Biochemist: The target is a DUF559 domain-containing protein from Microbacterium.

Target sequence: MHRRATEEPALNVLFHVARCLPPVDALTIWEAAVRREAVDIDVLARVRWRSRAADDLTVCVSGRSDSGPETAFVSLMRGIGVEVRQQVWVDGHPLDAMIGECLGIQIDGFAHHSAAKDRRRDIRADARLALRGYTVLRFDVQQVLHDPRYVEQTVQVAIAQGLHRHRTQG

Starting minibinder: SIKEEYVEALKELLEEMKEKGIKEPLFVMLDGKFFKVTEENIDEIRKLIQKAKNIHIAPFFPSEKREKKIEEYYEKVLKEQ

Predicted structure:
């Protein structure tokens, strides 16, 4: 690991926290450290943690709209030549991204609610949009960061099937 | 279970489609492959959902030619993957 000496104690604490605490608690601590400027966010982003937990936390605590799992997703799409619009609203429902006219993307956060109630609500929201001709591809942070081939292939298959375009004559 | 919630959502969609007179077919995407969903095959779809890692509810594909192309594309991808 290559870090600036003045930040090494804070980085070591954050690394330990990432390894030893549940992700939700670790995220709270990491966010506080960045907010309090105990560590430089740009230094955090360049650390080779050799820890999936710490890498995930790094993505989550960037604190800027051009970072995090949504930005990673947009980068993947750019890499395969797919244009993406972010923060799109459909019938009062915000979507993290939209491809074409009607292929919606939702990216569940690192501390995504895993309770059955939250999952059921998400499934029903996706189903309601299907009645309106929208397909929602729902990915989590782990998929975007650590299984990018799956994310790319799923979007490519959906586009190949025309799910990004409303069904119209001509 | 979470997978049962997908099955229930598909059943609800089929009912709403019937009530609204929507004649286009409903699909579900399971691990990158599309499966047509009907009242007649919902029990078979349930079995496929139980085995699937990734599930997405897809909008309707209204033509037989497009359904055939989807099946051919999926078979090609499976053979190459």
């Amino acid at each position: 690991m290559h870090r600036r000496a003045t930040e090494e104690p804070a980085l070591n604490v954050l690394f330990h926290v990432a390894r030893c605490l549940p992700p939700v608690d670790a995220l709270t601590i990491w966010e506080a450290a960045v907010r309090r400027e105990a560590v430089d966010i740009d230094v955090l982003a360049r650390v080779r943690w050799r820890s999936r937990a710490a890498d995930d936390l790094t993505v989550c605590v960037s604190g800027r709209s051009d970072s995090g799992p949504e930005t990673a997703f947009v980068s993947l799409m750019r890499g395969i030549g797919v244009e993406v619009r972010q923060q799109v609203w459909v019938d009062g429902h915000p979507l993290d991204a939209m491809i074409g006219e009607c292929l919606g993307i939702q990216i569940d956060g690192f501390a995504h609610h895993s309770a059955a109630k939250d999952r059921r609500r998400d499934i029903r929201a996706d189903a309601r949009l299907a009645l309106r001709g929208y397909t929602v591809l729902r990915f989590d942070v782990q998929q975007v960061l650590h299984d990018p081939r799956y994310v790319e292939q799923t979007v490519q298959v959906a586009i190949a099937q025309g799910l990004h375009r409303h069904r119209t004559q001509g | 279970s979470i997978k049962e919630e997908y099955v229930e959502a598909l059943k609800e969609l089929l009912e709403e489609m019937k009530e609204k007179g929507i004649k286009e077919p409903l699909f579900v995407m399971l691990d990158g492959k599309f499966f047509k969903v009907t009242e007649e095959n919902i029990d078979e779809i349930r079995k496929l959902i139980q085995k699937a890692k990734n599930i997405h509810i897809a909008p309707f594909f209204p033509s037989e030619k497009r359904e055939k192309k989807i099946e051919e594309y999926y078979e090609k991808v499976l053979k190459e993957q």

Structural biologist: All structures and binding changes here are computed predictions, not lab measurements.

Biochemist: Does A9E/I70V improve the binder's affinity?

Structural biologist: No, predicted affinity drops. In the reference, A9 grazes target I123 and A127, and I70 rests against target Q161. A glutamate may suit that nonpolar patch poorly, but the variant has no reliable pose to check.

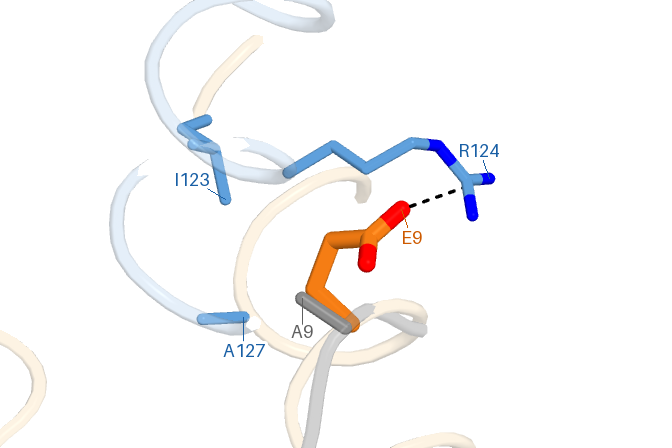
A9E near target I123, R124 and A127, with the old side chain gray, the new one orange and target residues blue. Here and below, any dashes link polar atoms that lie close in one sampled model; a bond that most other predictions lack is treated as absent in the text.

Biochemist: How would you rate P62V?

Structural biologist: Most likely beneficial, so it becomes the reference. The loop proline only brushes target R167. Valine also reaches target L163 lightly, and binder E24 gains a salt bridge with R167. Removing proline's backbone constraint may let the loop settle.

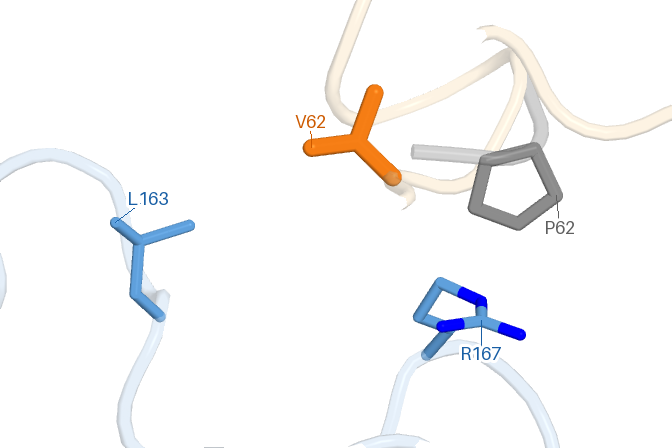
P62V near target L163 and R167, with the old binder laid onto the new pose.

Biochemist: Is H56N/A58V/F60H/I70L expected to enhance or reduce affinity?

Structural biologist: Expected to reduce it. The binder docks differently: loop positions 56 and 58 lose their backbone hydrogen bonds to target R138 and V136, and position 60 leaves target T135 and L163. L70 has no lasting contact. No single mutation can be blamed.

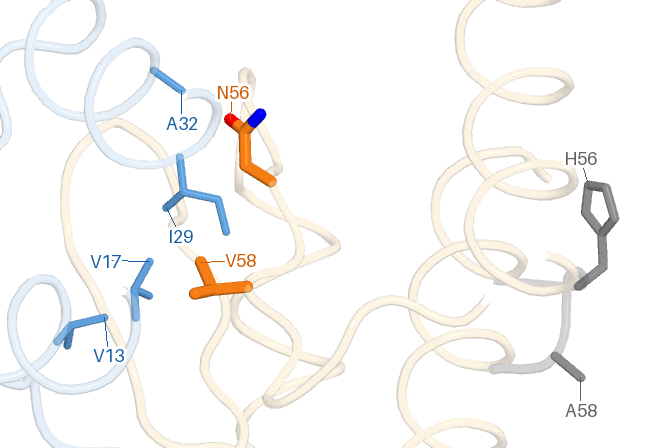
H56N and A58V near target I29 and A32, with the old binder overlaid on the new pose.

Biochemist: How does M29A/H56Y/F60H/S63A compare with the reference?

Structural biologist: It is predicted to bind worse. The pose shifts, and Y56 trades the backbone bond with target R138 for contacts around target L137 and Q161. Binder positions 29, 60 and 63 all disengage. Losing methionine's contact with target V157 and phenylalanine's with L163 plausibly costs hydrophobic burial.

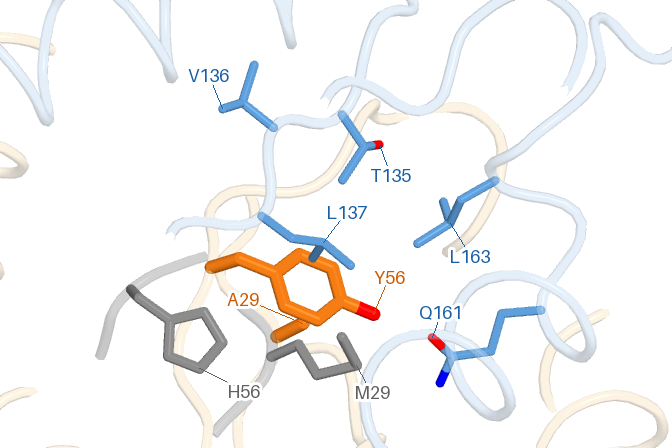
H56Y and M29A near target T135, L137, Q161 and L163, with the old binder superimposed.

Biochemist: Does I2E/R66L improve affinity?

Structural biologist: No, modelled affinity falls. In the first helix, E2 forms a salt bridge with target R119 but gives up isoleucine's contact with target I123. In the third, leucine still touches target Q161 but cannot replace arginine's hydrogen bond to its backbone. Either loss could matter.

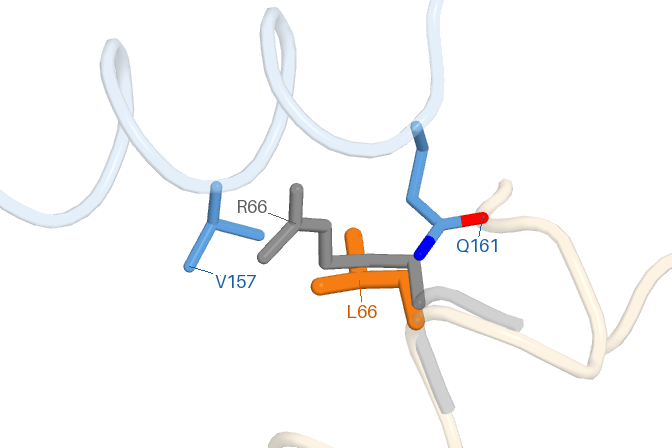
R66L near target V157 and Q161, with the old binder superimposed.

Biochemist: And how do you rate I2A?

Structural biologist: Probably harmful. Isoleucine lies against target R119 and I123, whereas alanine only skims R119. Nearby binder residues gain contacts, but A58 loses its backbone bond to target V136. I infer that a larger nonpolar side chain helps seat this helix.

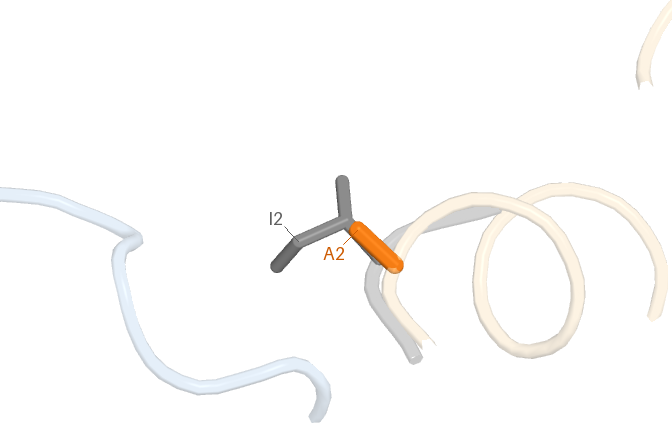
I2A, with the old binder superimposed and no target residue close enough to draw.

Biochemist: Should E12D/K20R/E44K/H56N enhance or reduce affinity?

Structural biologist: It is expected to enhance it, and all four are carried forward. N56 keeps the backbone pairing with target R138, nestles against target F139 and Y150, and adds hydrogen bonds to Q143, Y150 and the R138 backbone. Binder D12 forms a salt bridge with target R124, R20 grazes target L131, and K44 makes no steady contact. The asparagine looks important, though this variant doesn't isolate it.

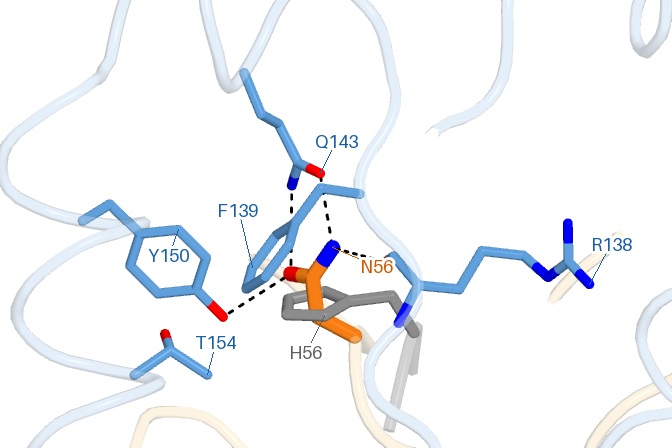
H56N among target R138, F139, Q143 and Y150.

Biochemist: How does the binder compare after Y74N?

Structural biologist: It is predicted to bind better and becomes the reference. Neither residue at this third-helix position steadily touches the target, so the effect seems indirect. Binder R66 and K69 gain hydrogen bonds to the backbones of target G162 and A160, although M29 and F34 lose some hydrophobic contact.

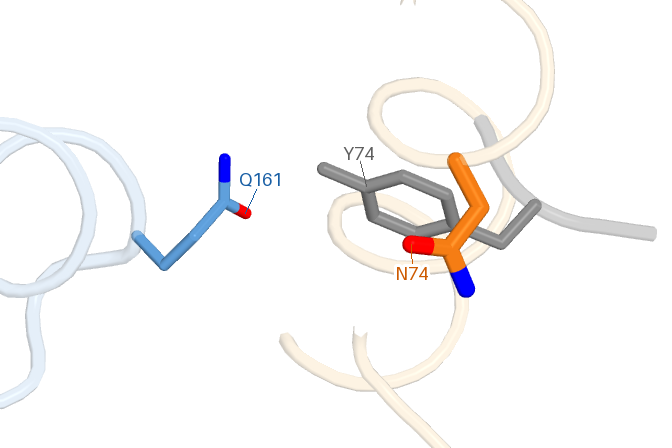
Y74N with target Q161.

Biochemist: Does E5D/I70S raise affinity?

Structural biologist: No, predicted affinity drops sharply. D5 keeps glutamate's contacts with target R120 and I123 and adds a salt bridge to R119. However, serine scarcely reaches target Q161, where isoleucine fitted snugly, and binder K69 loses its bond to A160. That suggests a loosened third helix, without clearing E5D.

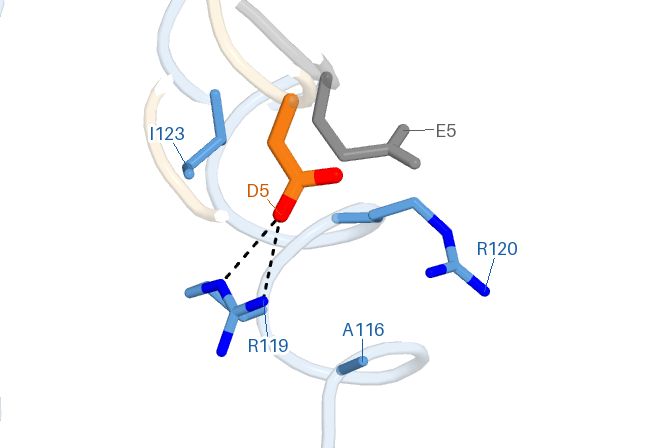
E5D beside target R119, R120 and I123.

Biochemist: What is your rating of F61Y/R66H?

Structural biologist: Most likely very harmful. Y61 retains phenylalanine's contacts with target A130 and L131 but loses R167. Histidine, perhaps too short, drops arginine's hydrogen bond to the target G162 backbone and only brushes Q161. Their shares can't be separated.

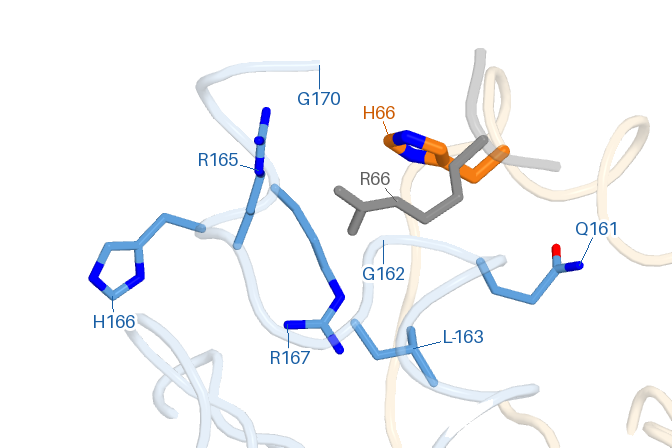
R66H near target Q161, G162 and R165.

Biochemist: Is E39K/R66Q expected to help or hurt affinity?

Structural biologist: Expected to help, and both mutations stay. Q66 keeps the hydrogen bond to the target G162 backbone and adds one to the backbone of R165. A neutral amide may suit this arginine-rich loop better than another positive charge. Position 39 has no steady contact before or after, though an indirect contribution remains possible.

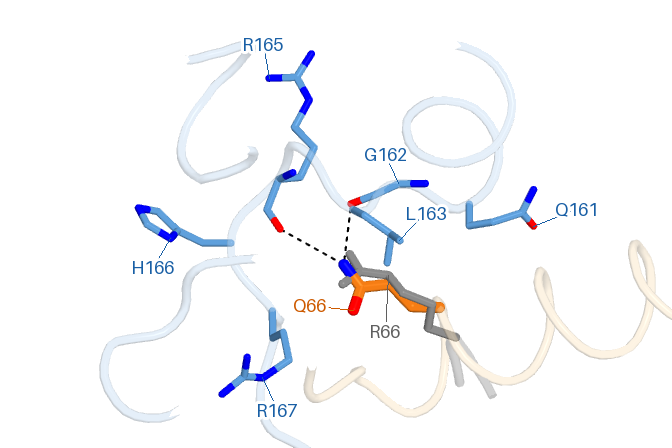
R66Q near target G162, R165 and R167.

Biochemist: How does N54Q compare with the reference?

Structural biologist: It is predicted to bind far worse. The loop asparagine sits against target Y150, while glutamine, one methylene longer, finds no stable contact. The pose shifts, and binder E5 loses its salt bridge with target R124. The fit here appears sensitive to length.

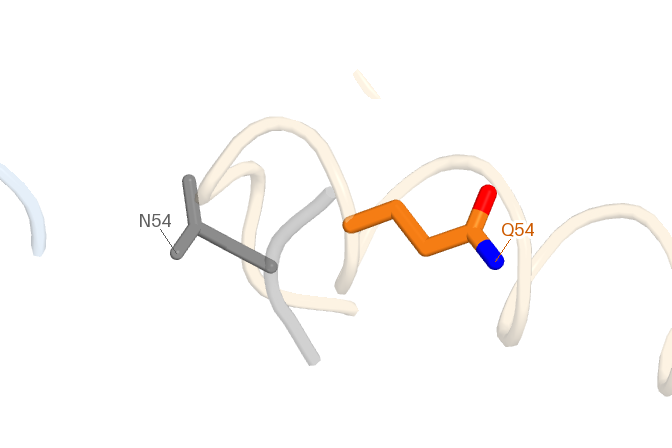
N54Q, with the old binder superimposed and no target residue close enough to draw.

Biochemist: Does Y6L improve affinity?

Structural biologist: No, computed affinity declines. Both side chains meet target I123 from the first helix, so the local contact doesn't explain it. Changes elsewhere are mixed, including the loss of binder F61's backbone bond to target R167.

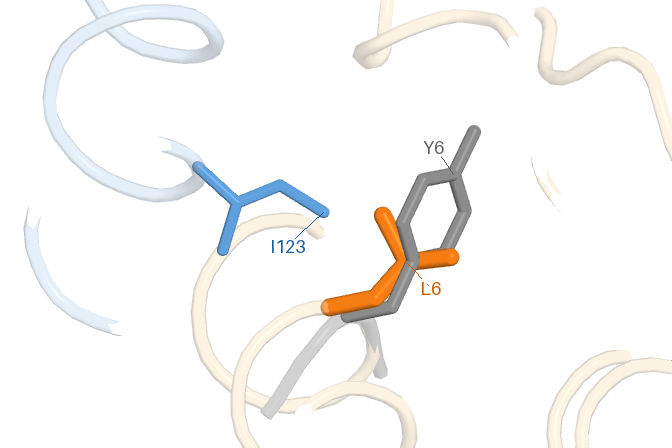
Y6L beside target I123.

Biochemist: How would you rate A58L/Q66M?

Structural biologist: Most likely very harmful, and no dependable pose emerges. In the reference, A58 tucks against target D126 while pairing its backbone with V136, so leucine may crowd it. Methionine also lacks the amide that lets Q66 bond to the target backbone. Both explanations are inferences.

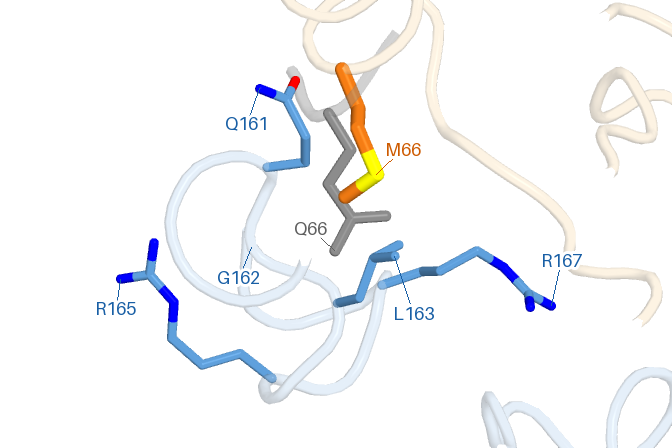
Q66M near target G162, R165 and R167.

Biochemist: Is N56H expected to enhance or reduce affinity?

Structural biologist: Expected to reduce it greatly. Histidine retains only the backbone pairing with target R138, losing asparagine's other hydrogen bonds and its fit against target F139 and Y150. This lone reversal supports a real contribution from N56, although it did not rescue the earlier variant that docked differently.

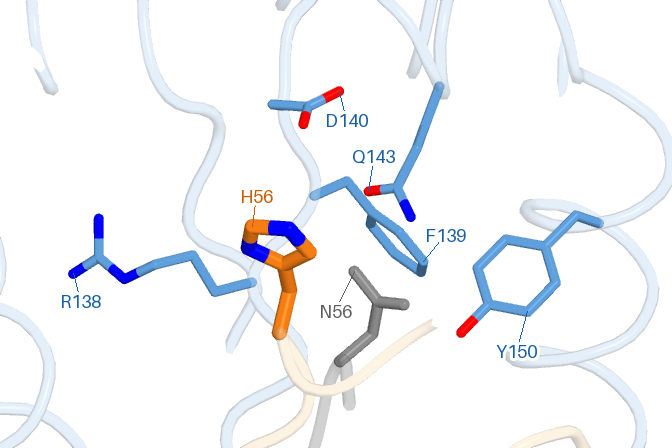
N56H among target R138, F139, Q143 and Y150.

Biochemist: Which design is best overall?

Structural biologist: The one carrying E12D/K20R/E39K/E44K/H56N/P62V/R66Q/Y74N. It has a confidently modelled interface and is predicted to bind far better than the start.

Final sequence: SIKEEYVEALKDLLEEMKERGIKEPLFVMLDGKFFKVTKENIDKIRKLIQKAKNINIAPFFVSEKQEKKIEEYNEKVLKEQ

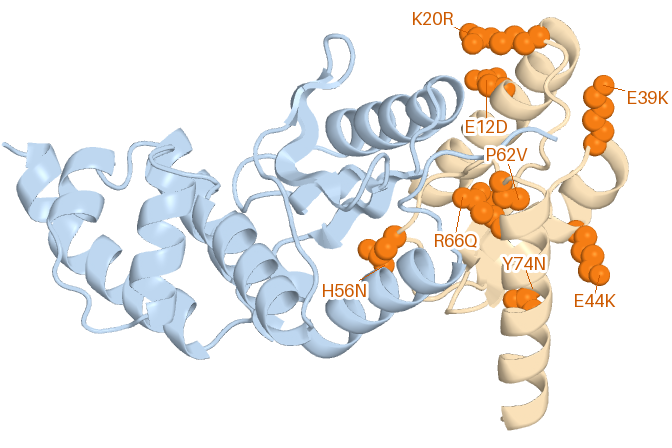
The final complex, with the target pale blue, the binder pale orange and side chains that differ from the start as orange spheres.

Biochemist: So what does this target want from a binder?

Structural biologist: The predictions favor a loop that pairs its backbone with target V136 and R138. It carries compact amides at binder 54 and 56 beside target Y150, probably a small residue at 58, and phenylalanines at 60 and 61 against target L163 and L131. Valine beats proline at 62.

On one flank, binder I2, Y6 and L13 cover target I123, A127 and L131, while acidic E5 and E16 meet target R124 and R128. On the other, binder M29 and F34 cover target V157, I70 meets Q161, and neutral Q66 bonds to the target's loop backbone. Asparagine is preferred to tyrosine at 74, apparently indirectly.

The predictions argue against alanine at 2, leucine at 6, glutamine at 54 and histidine at 56. Less certainly, since these changes came in combinations, they disfavor bulk at 58, histidine at 60, nonpolar residues at 66 and shrinking 70. New salt bridges don't guarantee a predicted gain when close contacts or backbone bonds are lost.